A single phenylalanine was the only aromatic side chain at this site, a patch of strands and loops on an archaeal formylmethanofuran dehydrogenase subunit E domain-containing protein.

Target sequence: MSVKMKSIDINELNIDELIEKGIAFHGHLGPFLVVGIKMGIIALKELNSSGYSDMSVLVETGTTPPISCLTDGIQVSTGCTLGKGNIKVITNKKPKAVFTREGKTLAIELKSEILRKIQKSGAVEESAGRIAKMTDEELFNAKVIFNSKREEEGE

Starting minibinder, 65 residues: GYNASKDLLETIMALVEHYMKDNPDNKEAKKYYKQAKKLKKKDKDGEYMDEIFDLLRKVLDFAYP

Predicted structure:
């Protein structure tokens, strides 16, 4: 008997609501929580994913805060969770995650200049607010690194 | 529906196959491909998901740094 999973509607995503959900889950507001939430939003849209069980995530932060906190943000925005087994964290000390769905592999990494600004900031909630207002292009290097269905895309 | 573990394994196999087009005699790539095929036969409902992610990491580090 299969479980009927919820579906995320990418046209109804609201970052303020996701941040509030993230604070409730994570315990506080921090810049890496917001980074992870935004990474997940990008991935849902780029992979046309309904979330929850409908993609896989490899997070390269390790488990040492504060950078590892983006893992919680990804879980909140995408519904991919440790308990469902479709997200894994490995120790590579990079603010980076790799998302895969239906043969498409998307890598998203926080830009080094943004990482340095966060690390130099002493005002954690102010930093989170700044990250929330920045564009994806300002924050991330995002790239589809492989798509096994390239013939269907006109190659 | 969507089967994340099988999809990820098929993606890993495709990544390695693409690498081998330019590197047809590479022994490490052939090893990763065999590992992915074995996991695909063994995995029913994602019980090997940890091993699958580990293989994805190794393939990405090796072929797509």
């Amino acid at each position: 008997m299969s479980v009927k999973m919820k579906s995320i509607d990418i046209n109804e995503l609201n970052i303020d609501e996701l941040i509030e959900k993230g604070i409730a889950f994570h315990g506080h507001l921090g810049p890496f929580l917001v980074v992870g939430i935004k990474m997940g939003i990008i991935a849902l849209k780029e992979l046309n994913s309904s979330g929850y069980s409908d993609m896989s995530v490899l997070v390269e932060t390790g488990t040492t805060p504060p950078i590892s906190c983006l893992t919680d943000g990804i879980q909140v925005s995408t519904g991919c969770t440790l308990g469902k087994g479709n997200i894994k964290v490995i120790t590579n000390k990079k603010p980076k995650a790799v998302f895969t769905r239906e043969g498409k592999t998307l890598a998203i990494e926080l830009k080094s200049e943004i990482l340095r600004k966060i690390q130099k900031s002493g005002a954690v909630e102010e930093s989170a607010g700044r990250i929330a207002k920045m564009t994806d292009e300002e924050l991330f290097n995002a790239k589809v690194i492989f798509n096994s269905k390239r013939e269907e895309e006109g190659e | 529906g969507y089967n994340a573990s099988k999809d990820l394994l098929e993606t890993i196999m495709a990544l390695v196959e693409h690498y081998m087009k330019d590197n047809p005699d590479n022994k490490e790539a052939k090893k990763y491909y065999k590992q992915a095929k074995k996991l695909k036969k063994k995995d029913k409902d994602g019980e090997y998901m940890d091993e699958i992610f580990d293989l994805l990491r190794k393939v990405l580090d090796f072929a797509y740094p």

All structures and outcomes here were computed, not measured, with each complex predicted and then judged at its interface.

That phenylalanine, the target's Phe146, lay against Ala14, Leu15 and His18 of the binder's first helix. From the third helix, the binder's Phe53 rested on target residues 56 to 58 and 86 to 88, while its Asp50 paired with the target's Lys88. Each trial made swaps in the best binder so far, called the baseline.

## Trial 1: positions 12, 29, 53 and 57

Swapping isoleucine 12 to alanine, alanine 29 to phenylalanine, phenylalanine 53 to isoleucine and arginine 57 to lysine was predicted to impair binding. The binder shifted its pose, and Ile53 only grazed the target's Ile90, which Lys57 still contacted. Positions 12 and 29 had no stable target contact. Losing the ring was a plausible cause, though not an isolated one.

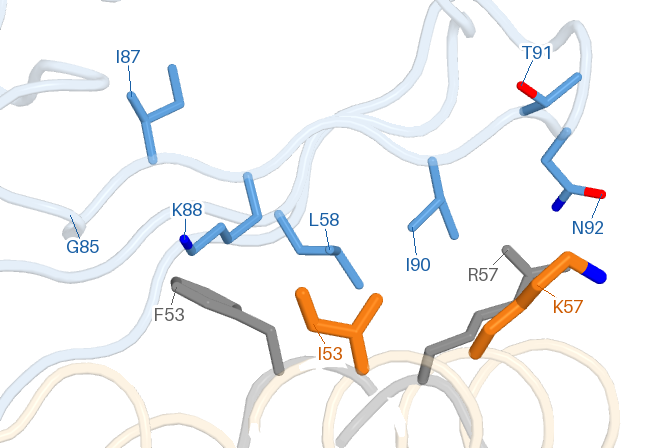
Phenylalanine 53 to isoleucine and arginine 57 to lysine near the target's Leu58, Lys88 and Ile90, with old side chains gray, new ones orange and target residues blue. Only one of the repeated predictions is pictured each time, with dashes for its possible hydrogen bonds; the text follows the consensus of the predictions, so the two can differ.

## Trial 2: position 2

Tyrosine 2 to phenylalanine was predicted to improve binding, and the swap entered the baseline. This ring, in the binder's opening loop, stayed against the target's Ser53, Asp54, Met55 and Arg101 but left Glu102. The binder's Thr11 also gained contact with the target's Thr100. Only a hydroxyl was removed, suggesting that the ring did the useful packing and the polar tip was a burden.

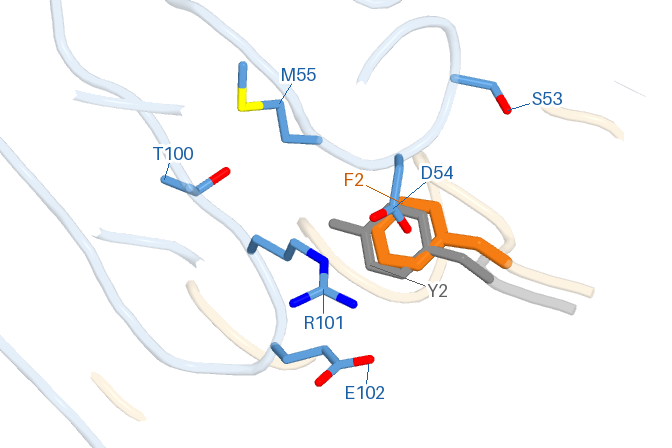
Tyrosine 2 to phenylalanine beside the target's Ser53, Asp54, Met55 and Arg101.

## Trial 3: positions 11, 14, 53 and 56

With threonine 11 to histidine, alanine 14 to leucine, phenylalanine 53 to tyrosine and leucine 56 to aspartate, the design was predicted to bind far more weakly. It could not be placed reliably, so its new contacts were unknown. The binder's Leu56 had covered the target's Leu58, and burying a carboxylate against hydrocarbon is costly, but the other swaps also enlarged interface residues and could have crowded the fit.

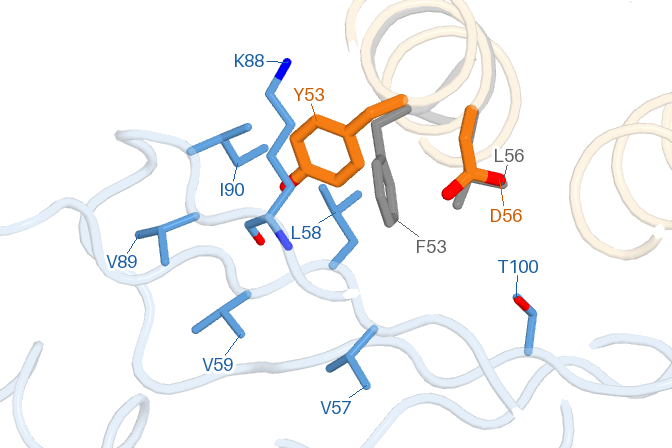
Phenylalanine 53 to tyrosine and leucine 56 to aspartate, laid onto the earlier pose near the target's Leu58 and Lys88.

## Trial 4: position 21

Lysine 21 to glutamate was predicted to impair binding. Neither side chain at this first-helix position held a lasting contact with the target. The swap reversed a charge, but the contacts did not explain the result.

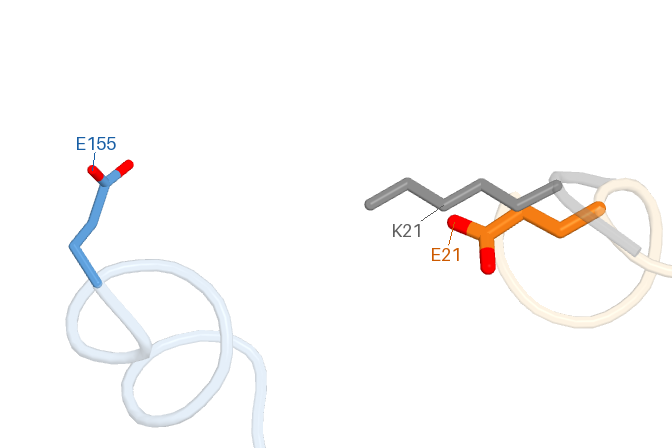
Lysine 21 to glutamate with the target's Glu155.

## Trial 5: positions 7, 15, 18 and 60

Aspartate 7 to arginine, leucine 15 to asparagine, histidine 18 to threonine and leucine 60 to isoleucine were together predicted to impair binding severely. No dependable pose emerged. In the baseline, Asp7 had hydrogen-bonded to the backbone of the target's Glu102, Leu15 and His18 had covered its Phe146, and Leu60 had met its Val98. Disturbing several anchors at once probably cost too much.

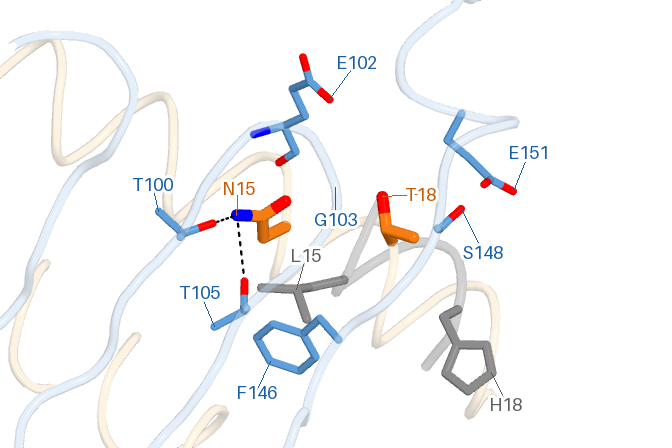
Leucine 15 to asparagine and histidine 18 to threonine near the target's Phe146 and Glu151.

## Trial 6: positions 2, 15, 50 and 64

The variant combining phenylalanine 2 to leucine, leucine 15 to alanine, aspartate 50 to isoleucine and tyrosine 64 to tryptophan was predicted to bind more weakly. Leu2 merely brushed the target's Ser53, and position 50 lost its backbone hydrogen bond to the target's Lys88. Ala15 still reached the target's Phe146, while Trp64 moved from that ring to the neighbouring Ile145. New contacts from the binder's Thr11 and Met49 to the target's Gly103 and Gly85, respectively, apparently failed to offset the losses.

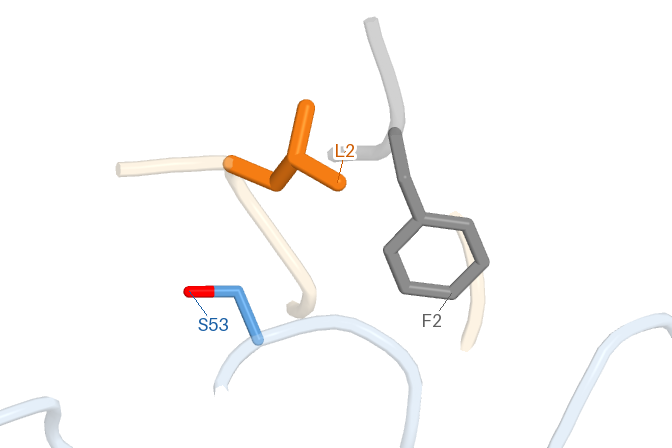
Phenylalanine 2 to leucine near the target's Ser53, with the old binder laid onto the new pose.

## Trial 7: position 4

Alanine 4 to proline was predicted to leave binding about the same, and was not kept. Both residues only skimmed the target's Ser53, Ser56 and Asn86, and the binder's Thr11 lost touch with the target's Thr100. Proline is often tolerated near the start of a helix, where its missing backbone hydrogen matters little.

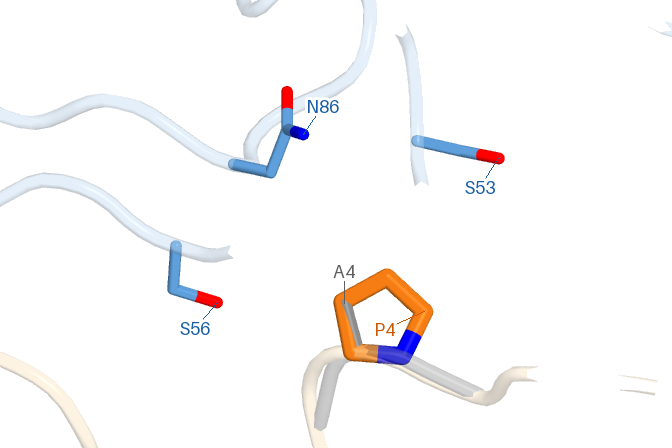
Alanine 4 to proline near the target's Ser53, Ser56 and Asn86.

## Trial 8: position 54

Swapping the binder's aspartate 54 to serine was predicted to impair binding. Neither residue contacted the target steadily, but Asp50, one turn earlier in the third helix, lost its backbone hydrogen bond to the target's Lys88. The negative charge may have helped hold that lysine in place.

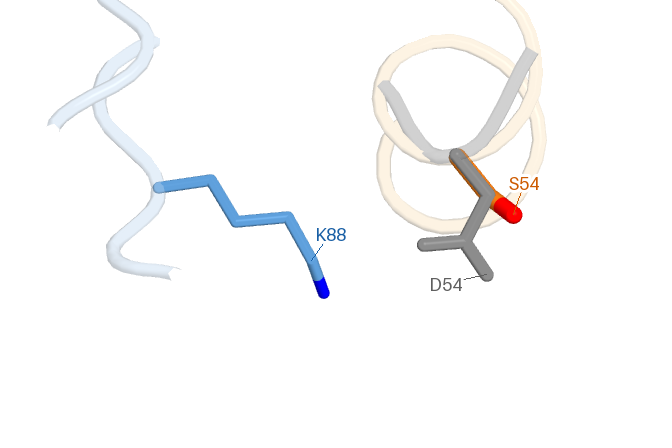
Aspartate 54 to serine near the target's Lys88.

## Trial 9: position 61

Aspartate 61 to glutamate made little difference to predicted binding, so the baseline stood. The swap preserved the charge, and neither acid engaged the target. An added contact between the binder's Tyr64 and the target's Ile145 brought no evident benefit.

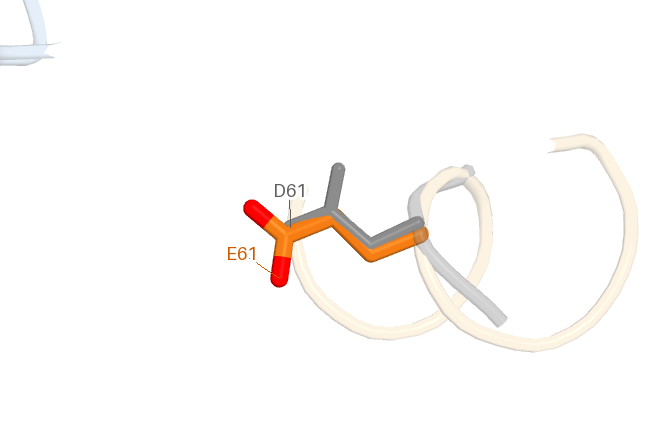
Aspartate 61 to glutamate, with no target residue near enough to draw.

## Trial 10: position 64

With tyrosine 64 to phenylalanine, the design was predicted to bind about as well as the baseline, which was retained. This loop residue traded the target's Phe146 for Ile145, and the binder's Thr11 came off the target's Thr100. The hydroxyl seemed to matter little here.

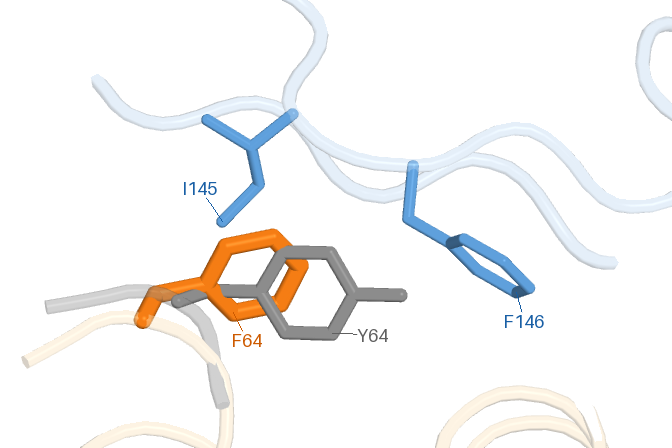
Tyrosine 64 to phenylalanine beside the target's Ile145 and Phe146.

## Trial 11: position 53

Phenylalanine 53 to tryptophan was predicted to impair binding greatly. The larger ring kept the target's Ser56, Val57, Leu58 and Lys88 but lost Asn86 and Ile87. The binder's Leu8 and Thr11 stopped packing against the target's Thr100, and its Asp50 lost the backbone hydrogen bond to Lys88. A new hydrogen bond from Thr11 to Thr100, and contact from the binder's Tyr64 to the target's Ile145, did not compensate. The indole was probably too bulky to let both helices sit closely.

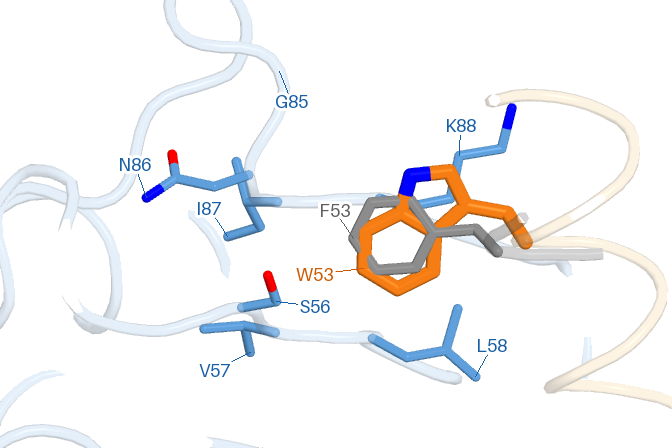
Phenylalanine 53 to tryptophan among the target's Ser56, Leu58, Asn86 and Lys88.

## Trial 12: position 57

Arginine 57 to alanine gave a design predicted to bind more tightly, which became the baseline. The arginine had leaned on the target's Ile90, whereas alanine scarcely reached Ile90 or Leu58. Meanwhile the binder's Leu8 gained contact with the target's Ser56. Removing a long, positive side chain near hydrophobic residues and the target's Lys88 may have let the binder settle better.

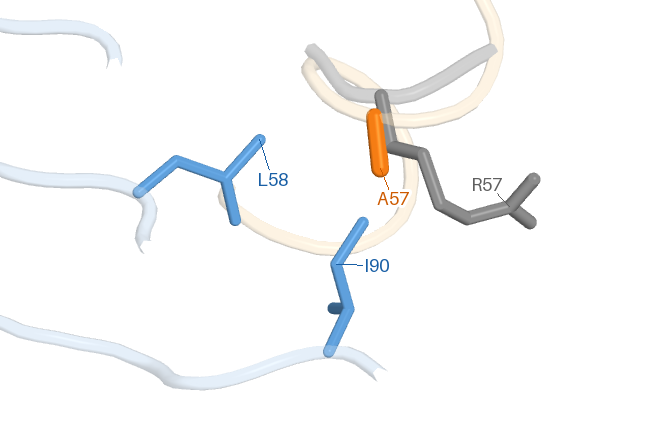
Arginine 57 to alanine near the target's Leu58 and Ile90.

## Trial 13: positions 4, 10, 15 and 26

Alanine 4 to proline, glutamate 10 to lysine, leucine 15 to isoleucine and asparagine 26 to aspartate were together predicted to improve binding, and all were carried forward. Pro4 now rested on the target's Asn86, and Ile15 kept hydrophobic contact with its Phe146. The binder's Phe2 added packing against the target's Arg101 and Glu102, and His18 reached the target's Glu151. Positions 10 and 26 stayed out of steady contact. No single swap could be credited, and proline alone had been neutral in an earlier baseline.

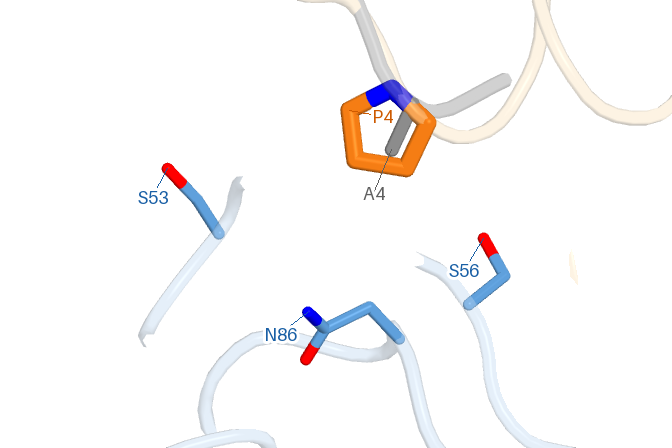
Alanine 4 to proline with the target's Ser53, Ser56 and Asn86.

## Trial 14: position 33

Tyrosine 33 to leucine left predicted binding essentially unchanged and was not adopted. The position lay in the second helix, where neither side chain had a lasting target contact.

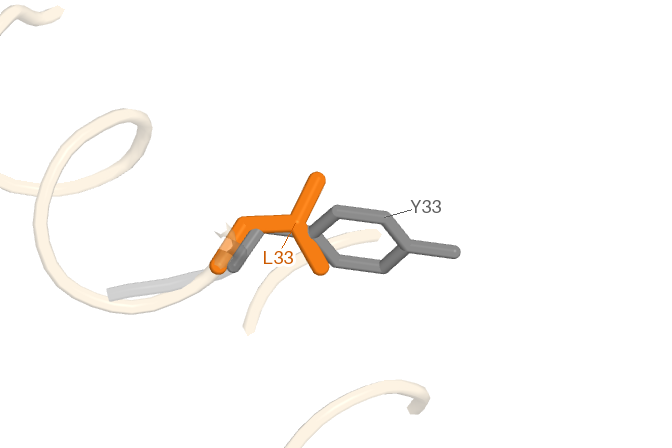
Tyrosine 33 to leucine, with no target residue close enough to show.

## Trial 15: position 60

Leucine 60 to phenylalanine was predicted to impair binding. The third-helix leucine had touched the target's Val98, and the ring reached Leu58 and Thr105 as well. The binder's Met49 also met the target's Gly85. These gains did not explain the decline, although fitting a bulkier, rigid group may have introduced strain.

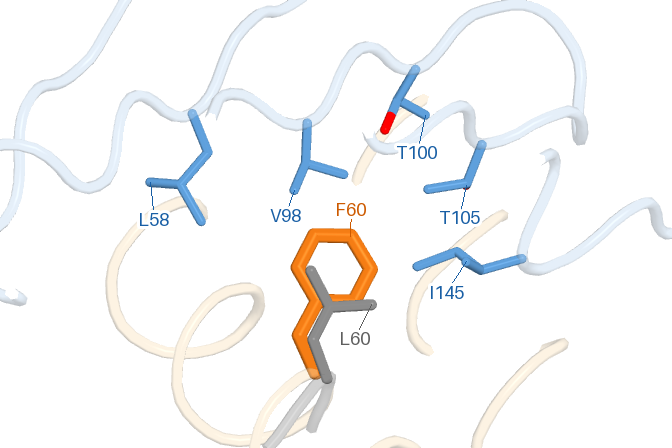
Leucine 60 to phenylalanine near the target's Leu58, Val98 and Thr105.

## Trial 16: position 53

After phenylalanine 53 to leucine, the design was predicted to bind more weakly. Of the ring's target partners, leucine kept only Lys88. That lysine lost its backbone hydrogen bond with the binder's Asp50 and its salt bridge with the binder's Asp54. The binder's Pro4 also left the target's Asn86, although its Ala57 gained the target's Leu58. Hydrophobicity alone seemed insufficient without the ring's broad, flat face.

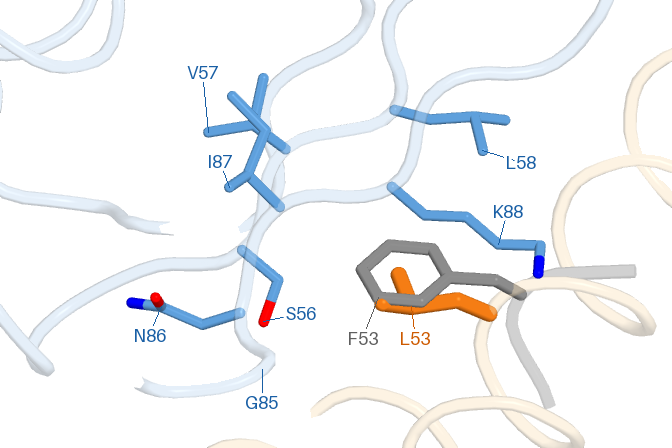
Phenylalanine 53 to leucine among the target's Ser56, Leu58, Asn86 and Lys88.

## Trial 17: position 29

Alanine 29 to glycine was predicted to have little effect on binding, and alanine stayed. Glycine tends to loosen helices, but this second-helix position had no stable target contact before or after.

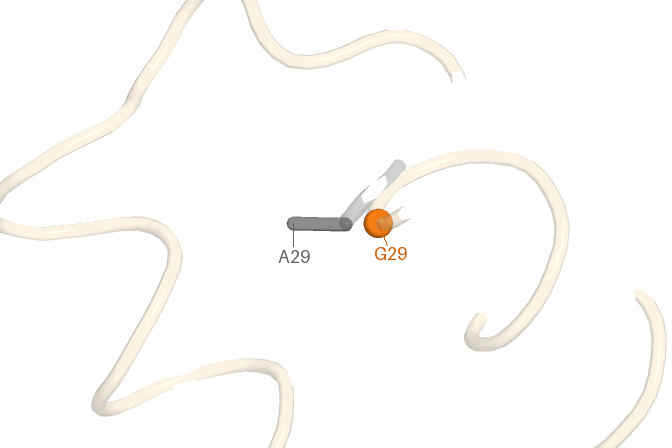
Alanine 29 to glycine, with no target residue within drawing distance.

## Trial 18: position 8

Leucine 8 to alanine was predicted to impair binding sharply. The leucine had spanned the target's Ser56 and Thr100 from the first helix, and alanine held neither. The binder's Phe53 also lost the target's Val57 and Ile87, and Asp50 its backbone hydrogen bond to the target's Lys88, while Met49 gained the target's Gly85. Leu8 therefore appeared both to fill space and to support the third helix's contacts.

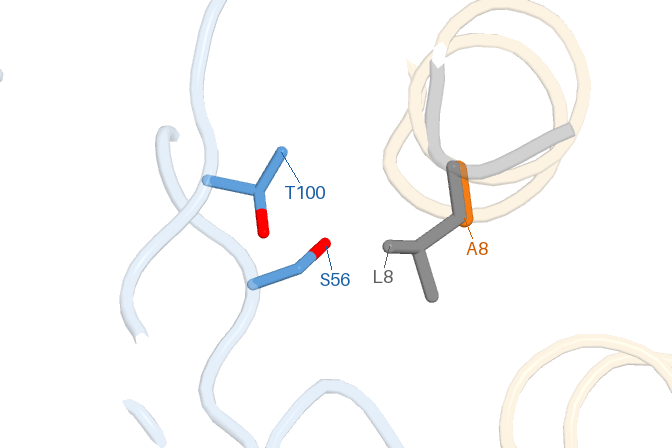
Leucine 8 to alanine near the target's Ser56 and Thr100.

## What the predictions favored

The best design came from trial 13 and was predicted to bind far more tightly than the start. It carried Phe2, Pro4, Lys10, Ile15, Asp26 and Ala57.

Final sequence: GFNPSKDLLKTIMAIVEHYMKDNPDDKEAKKYYKQAKKLKKKDKDGEYMDEIFDLLAKVLDFAYP

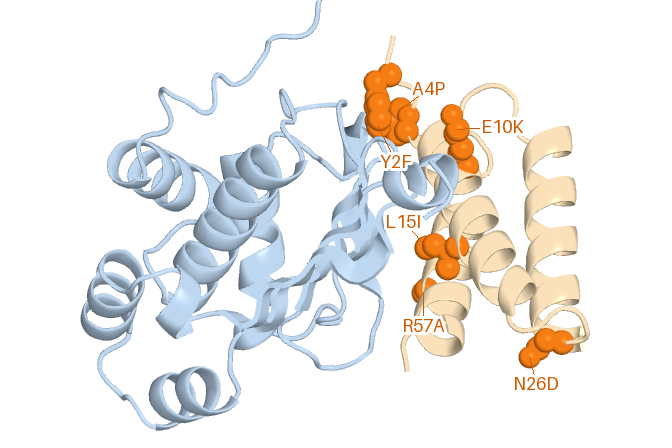
The final complex, with the target pale blue, the binder pale orange and side chains that differ from the start as orange spheres.

The predictions favored phenylalanine at binder position 53, lying across the target's strands at Leu58 and Lys88, supported by leucine at position 8 against the target's Ser56 and Thr100. They also preferred phenylalanine at position 2 for the target's loop at residues 53 to 55, alanine over arginine at position 57, and leucine over phenylalanine at position 60.

Around this core, the favored binder offered Asp50 and Asp54 to the target's Lys88, and surrounded the target's Phe146 with Ala14, Ile15, His18 and Tyr64. Its Leu56 covered the target's Leu58, while its Asp7 and His18 hydrogen-bonded to the target's Glu102 backbone and Glu151, respectively. Most of these outer positions were never tested alone.

The swaps to avoid, by these predictions, were enlarging or shrinking the binder's Phe53, trimming Leu8, enlarging Leu60, neutralizing Asp54 and reversing the charge of Lys21. Overall, the models favored closely fitting hydrophobic side chains over bulkier ones, with acidic partners for the target's Lys88.